Designing a nanobody against the helical surface of FlaF

The flagellar protein FlaF from Magnetospirillum poses a problem of mixed chemistry. At the site considered here, its helices display leucine, isoleucine and phenylalanine alongside an asparagine and several acidic side chains, so a binder has to cover nonpolar surface while accommodating groups that are costly to remove from water. The binder is a 120-residue nanobody. Every structure and binding outcome below comes from computation rather than experiment.

Target sequence: MRQPASPYGAYERMQATGLKGRAGEAMAFVRAANALEAACRAPVSRAILDNALKRNQKLWTLVQIEVTAPDHPLPAPIRANLLDLSRFVDHQTIKALSSGRPDDARCLIEIDREIAAGLMA

Starting nanobody: DVQLVESGGGLVQAGGSLRLSCAASGFTVIIYNMYWGRQAPGKGREWVSGITFGEGGTAYASSVKGRFTISRDNAKNTLYLQMNNLKPEDTALYYCAKEHLLFPGVFDYWGQGTQVTVSS

Computed backbone of the complex, before any changes:
């Protein structure tokens, strides 16, 4: 179980600068978020929601593969955080696919948008 | 419009209990690592407790372990700190903090805090 990070950490400025210029990668997360958001608008189509969820799942599977690569350029703490987050995304995606409820998918939109924003900073 | 609003502080006698709340708006508490910190007058900030996103692993500073319990209520989008067996040295301004989703150790929002005063 991952312990929460101490607020006294000195990582924040060094780790943030390691992500500059990744706007192209950010766009994949923006597009996934937009598809999920559109799928959650009433009236909800189960087929459209499932498709948006599966599309987001494919994106996060690629994230898992990339951040576990030995020579990935991101700092190790960010890679570990993304890996842990991808596991949450996997669990939440299965829950949303099973239920068909947009309320189970809404946090995935927020996750994708926050990741995109972080990569563009 | 991210906001963190702490409440539940007050004056309590040593040995007493308080429950602090941190109501969050503009973000979904369960997907972030969340923390309680405190600051006594004339002292630096002290980490108190944290709860990880999702499955909710918890950690505590040694000075409060066994007495304080961090929790959250996802339906209310609210973080809690249950404080038992309070001591005068627990007197401080208590605040909650949100960790950035991507950057570990970066805290992008803090509440203004709620005062806890423990009398002997």

Numbering runs sequentially along each chain, without an antibody scheme. In the starting model, the nanobody's CDR1 lies near FlaF E110, CDR2 meets FlaF D84, L85 and F88, and CDR3 reaches across the helical segments bearing FlaF I78 and I115. Each step makes one or more substitutions in the template, meaning the best design so far, and is judged against it.

Step 1, F53L + L102K, comes out far behind in the prediction. In the template, CDR2 residue F53 rests against FlaF D84, L85 and F88, while CDR3 residue L102 sits among FlaF L19, I78, L82, I115, G118 and L119. The variant cannot be placed reliably. Burying a charged lysine in that nonpolar patch is a likely cause, although the two substitutions are not separated.

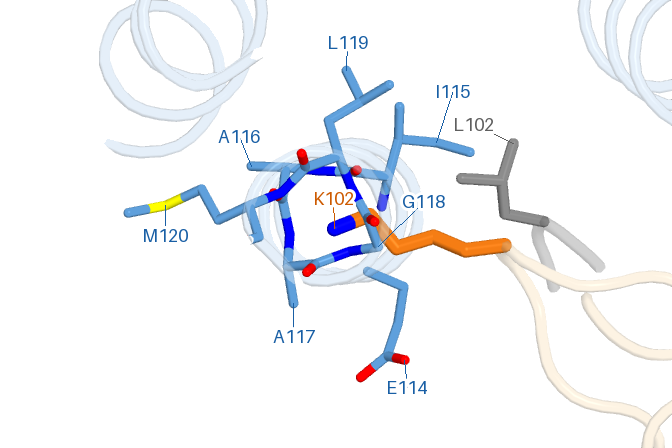
L102K near FlaF I115, G118 and L119, with the variant laid onto the earlier pose, the old side chain gray, the new one orange and target residues blue. The close-ups each come from a single predicted structure, whose polar contacts are dashed; some don't hold up in repeat predictions, and the text doesn't count them.

Step 2, L102F, is predicted to bind more tightly. The phenylalanine meets the same FlaF residues as the leucine, and its larger ring probably fills the patch better. The backbone hydrogen bond from this position to FlaF N81 disappears, binder L101 loses FlaF I115, and binder F103 trades FlaF G118 for A121. L102F enters the template.

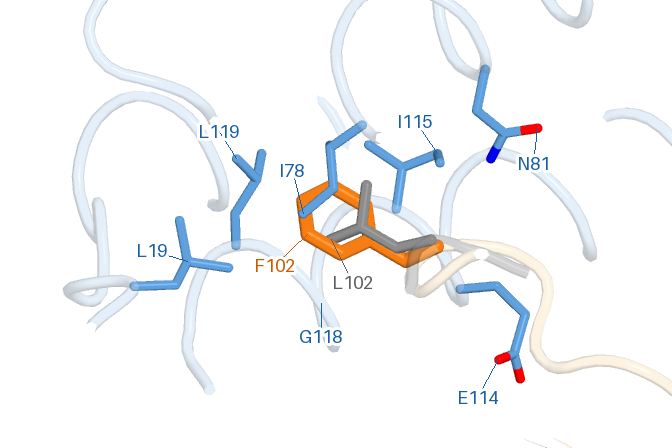
L102F among FlaF L19, I78, I115, G118 and L119.

Step 3 makes G54P in CDR2 and is predicted to be harmful. The glycine only grazes FlaF F88, whereas proline settles against it, and binder F102 gains the backbone hydrogen bond to FlaF N81. However, the neighboring binder F53 loses FlaF D84. Proline's restricted backbone may distort the loop at a cost that outweighs the added contacts. The template keeps glycine.

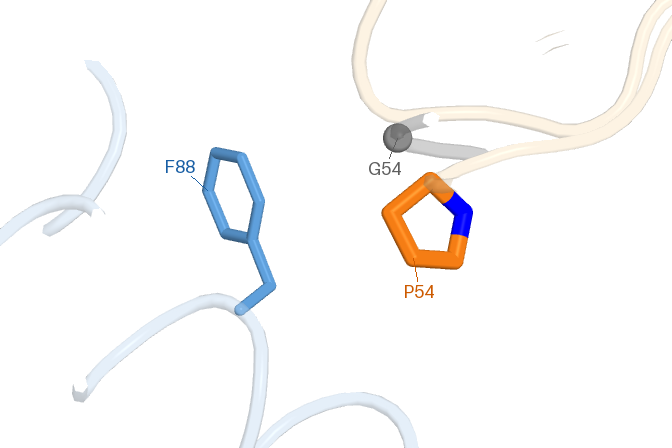
G54P beside FlaF F88.

With Y32D + V106K, step 4 is predicted to bind far more weakly. CDR1 residue Y32 lies against FlaF E110 and hydrogen-bonds to it, while CDR3 residue V106 touches FlaF Y11. No trustworthy arrangement emerges for the variant. Aspartate would replace a hydrogen-bond donor with a negative charge near the glutamate, a plausible penalty, but the lysine may contribute too.

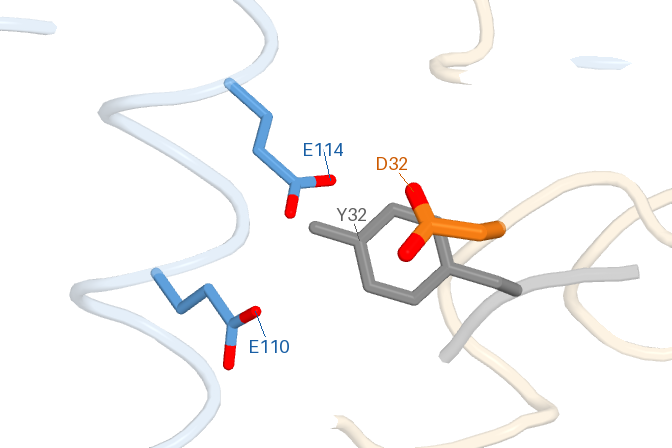
Y32D with FlaF E110 and E114.

Step 5, I31M, falls far behind in the prediction. This CDR1 isoleucine nestles among FlaF F88, C107, E110 and I111, and with methionine the nanobody's position becomes uncertain. Both side chains are nonpolar, so the result suggests that shape matters here: a longer, more flexible chain seems a poor replacement for a compact, branched one.

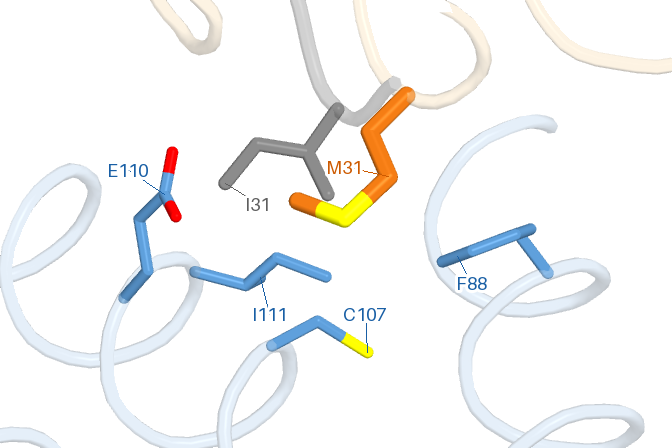
I31M among FlaF F88, C107, E110 and I111.

Step 6 combines F102N + G105N in CDR3 and is predicted to be very harmful. Binder F102 covers the nonpolar patch around FlaF L82 and I115, while binder G105 only brushes FlaF R2, A5 and Y11. The variant yields no dependable complex. A small polar amide is probably ill suited to that patch, though losing the glycine could also disturb the loop.

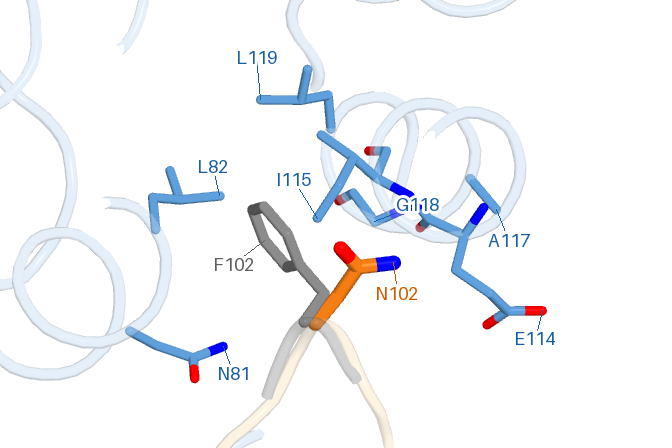
F102N near FlaF L82, I115, G118 and L119, with the variant laid onto the earlier pose.

For step 7, Y32A + T52L, the prediction is much weaker binding. Alanine removes the ring and hydroxyl with which binder Y32 engages FlaF E110, whereas T52 in CDR2 has no consistent target contact to lose. That makes the tyrosine the likelier source of the loss, but the variant has no reliable placement and the leucine cannot be cleared.

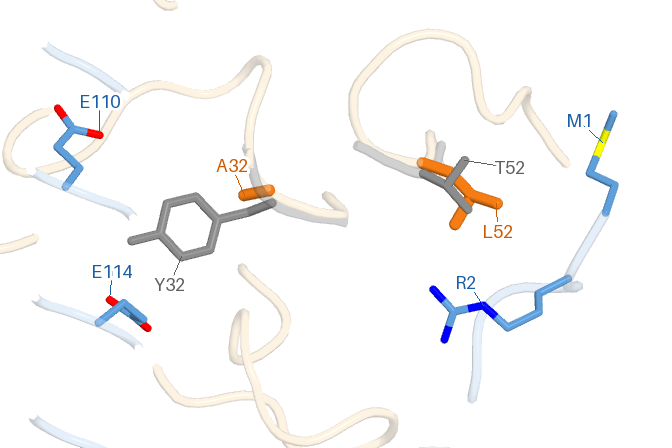
Y32A + T52L with FlaF M1, R2, E110 and E114.

Step 8, I31V + G105D, comes out far behind in the prediction. Valine keeps the branching of binder I31 but has less reach toward FlaF F88 and I111. Aspartate adds bulk and charge where binder G105 skims the target's N-terminal region. Either could be responsible, and the modelled complex is too uncertain to decide. The template still carries only L102F.

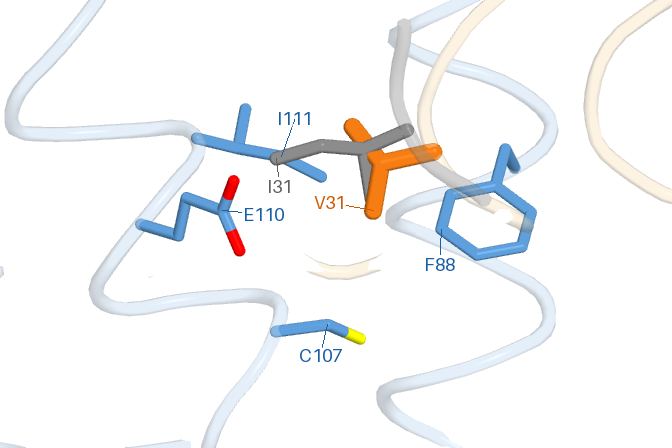
I31V among FlaF F88, C107, E110 and I111.

Step 9 pairs F53Y + V106A and is predicted to bind more weakly. The tyrosine retains the contacts with FlaF D84, L85 and F88 and adds a hydrogen bond to the L85 backbone. The alanine gives up the valine's contact with FlaF Y11, the nanobody moves, and binder F102 loses FlaF L82. Lost nonpolar contact may outweigh the new bond, and neither substitution is kept.

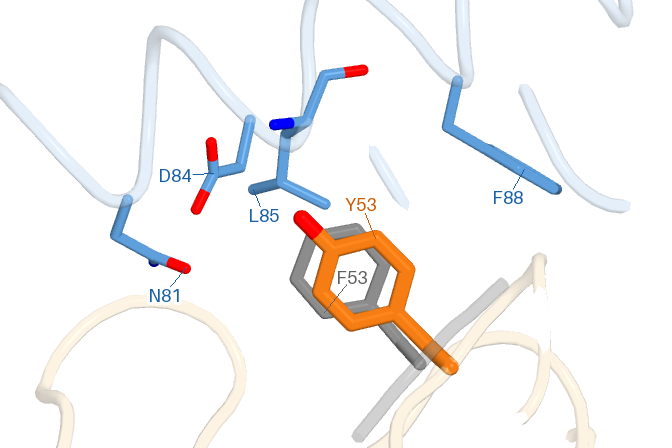
F53Y beside FlaF N81, D84, L85 and F88.

Step 10, T52R, comes out ahead in the prediction. Where threonine makes no lasting contact, arginine reaches from CDR2 to form a salt bridge with FlaF D84, and the nanobody adjusts its position. A long, positively charged side chain suits this acidic residue beside the nonpolar surface, which probably explains the gain. T52R joins L102F in the template.

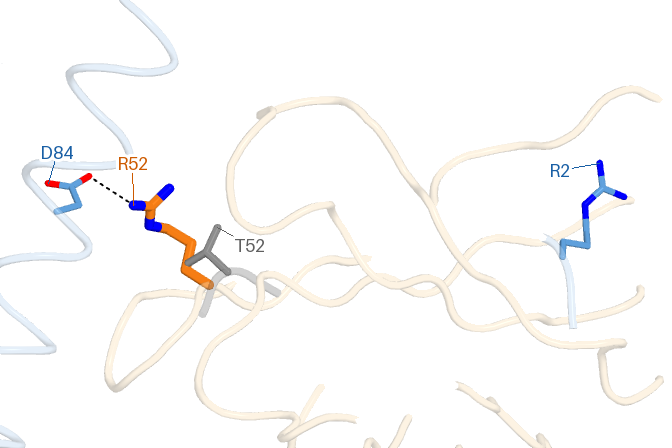
T52R with FlaF R2 and D84.

Step 11 makes T28V in CDR1 and is predicted to be very harmful. The threonine hydrogen-bonds to FlaF E110 through both its backbone and its side chain. Valine is almost the same size and shape but has a methyl in place of the hydroxyl, and the variant finds no convincing placement. The hydroxyl's bond to the glutamate therefore appears important.

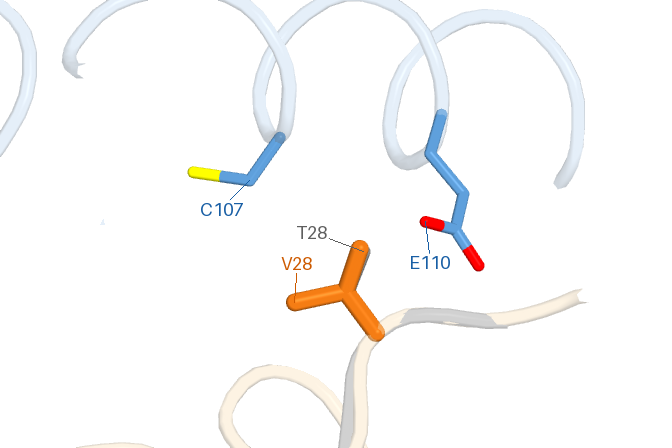
T28V near FlaF C107 and E110, with the variant laid onto the earlier pose.

In step 12, I30M + F53L comes out behind in the prediction. CDR1 residue I30 has no regular partner, but methionine reaches FlaF F88, while the leucine at binder position 53 leaves F88 for FlaF N81. As the nanobody repositions, its N33 and R52 gain hydrogen bonds to FlaF N81. Binder I31 loses FlaF C107, however, and binder Y32 abandons FlaF E110, hydrogen bond included, for contact with E114. This loosening of CDR1 may explain the result, and the template stands.

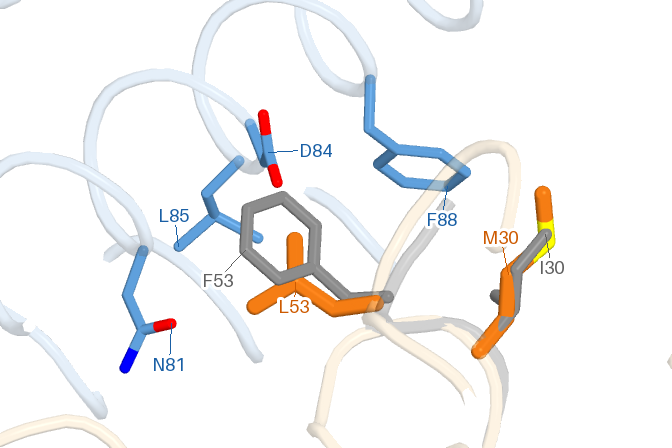
I30M + F53L near FlaF N81, D84, L85 and F88, with the old binder laid onto the new pose.

Step 13, I30M + F107I, is predicted to be helpful. The nanobody again settles differently, and this time the methionine lies against FlaF C107, adding a nonpolar contact that isoleucine does not make. Binder position 107 in CDR3 has no persistent target contact before or after. The methionine offers the visible explanation, but an indirect effect of F107I on the loop is also possible, so the credit stays with the pair. Both enter the template.

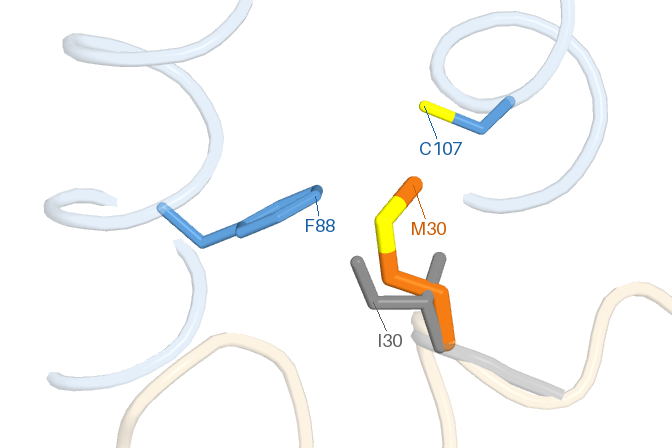
I30M near FlaF F88 and C107, with the old binder laid onto the new pose.

Step 14, F102L, restores the starting residue and is predicted to bind more weakly. Both side chains meet FlaF I78, L82, I115, G118 and L119. Leucine recovers the backbone hydrogen bond to FlaF N81, and binder L101 regains FlaF I115, while binder F103 loses FlaF A121. As in step 2, the larger ring seems worth more than that bond, and it stays.

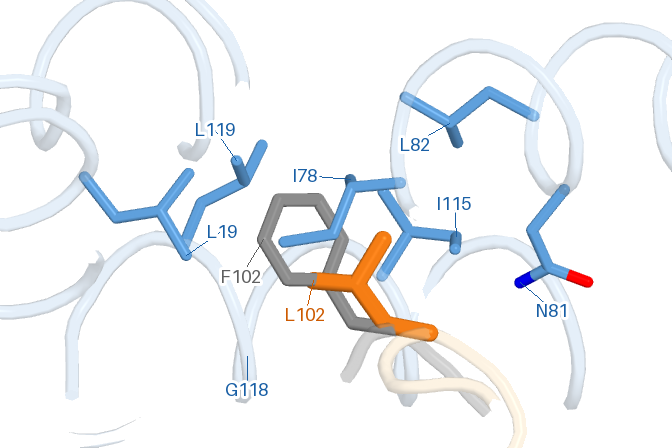
F102L among FlaF I78, N81, L82, I115 and L119.

Step 15, F53L + F102L, is predicted to be harmful. At binder position 53, leucine keeps FlaF L85 and F88 but loses D84. At position 102, it picks up FlaF L19 but loses I78 and L119, and binder L101 and F103 respond as in step 14. The smaller side chains probably cover the site less fully. Since F102L is unfavorable alone, the share due to F53L is unclear.

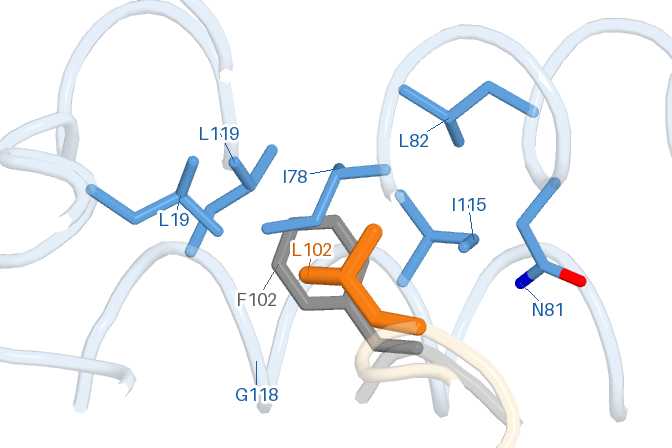
F102L with FlaF L19, I78, L82, I115 and L119.

With R52W, step 16 comes out behind in the prediction. The salt bridge to FlaF D84 is gone, and tryptophan finds no stable contact in its place. The nanobody also moves, and its M30 parts from FlaF C107. Bulk alone apparently does not serve here, which supports charge pairing as the reason for arginine's benefit. The template retains R52.

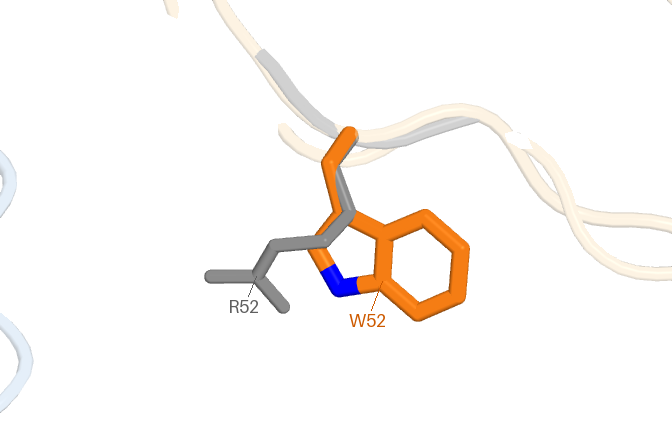
R52W with the old binder laid onto the new pose and no FlaF residue close enough to draw.

Step 17, P104Y, is predicted to bind far more weakly. This CDR3 proline fits against FlaF P77, I78 and N81, and the tyrosine variant cannot be positioned with any certainty. Proline may both supply a compact contact and hold the turn that presents binder F102 and F103. A large aromatic residue with a freer backbone could upset either role.

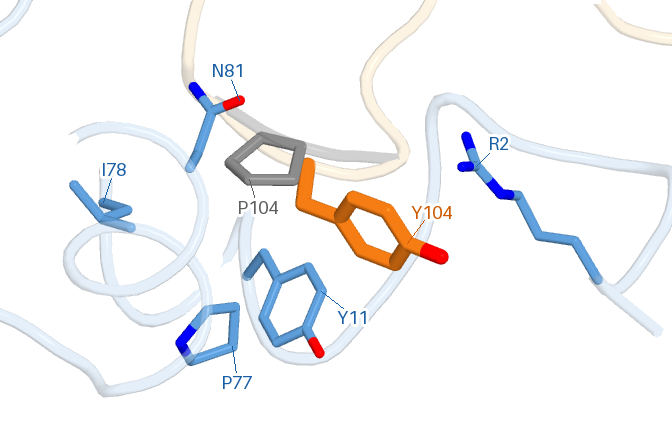
P104Y near FlaF P77, I78 and N81, with the variant laid onto the earlier pose.

Step 18, F103S, is predicted to be very harmful. The CDR3 phenylalanine leans on FlaF I78 and A121, whereas serine makes only glancing contact with FlaF N81. The binding geometry changes, and binder F102 loses FlaF I78, G118 and L119. The ring at position 103 thus seems to help seat its neighbor as well as making contacts of its own. The substitution is dropped.

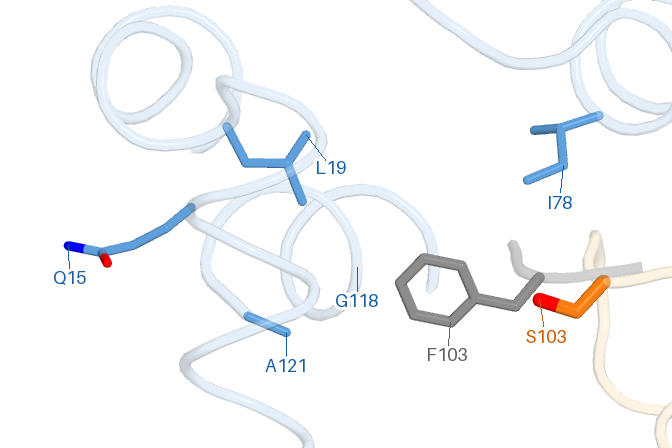
F103S with FlaF Q15, L19, I78, G118 and A121.

The best design overall is the template from step 13, carrying I30M + T52R + L102F + F107I. It comes out far ahead of the starting nanobody in the prediction, and its interface is modelled with confidence.

Final nanobody: DVQLVESGGGLVQAGGSLRLSCAASGFTVMIYNMYWGRQAPGKGREWVSGIRFGEGGTAYASSVKGRFTISRDNAKNTLYLQMNNLKPEDTALYYCAKEHLFFPGVIDYWGQGTQVTVSS

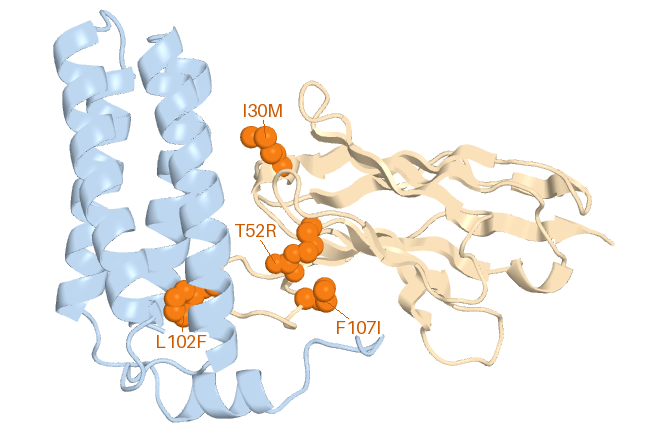
The whole final complex, with FlaF pale blue, the nanobody pale orange and the side chains that differ from the start as orange spheres.

The predictions favor a nonpolar CDR3 tip over the patch formed by FlaF I78, L82, I115, G118 and L119. Phenylalanine is preferred to leucine at binder position 102, supported by F103 and a compact P104. Binder L101 covers FlaF L85, I111 and E114 and hydrogen-bonds through its backbone to N81, though no step tests a replacement. In CDR1, the predictions favor the hydroxyl-bearing T28 and Y32 facing FlaF E110, with isoleucine at position 31 and, as a pair with F107I, methionine at position 30. In CDR2, they favor arginine at 52 opposite FlaF D84 and glycine over proline at 54, and no variant that replaces F53 improves on its template.

The changes to avoid, by the same predictions, are polar or charged side chains in the CDR3 tip, tyrosine at binder position 104, and even conservative swaps that remove the T28 hydroxyl or reshape I31. The cases against replacing binder Y32, F53, G105 and V106, and against polar residues at 102, rest on paired substitutions and are less certain. An added hydrogen bond is not enough by itself: the favored designs keep the nonpolar patch covered while giving FlaF E110 and D84 complementary partners.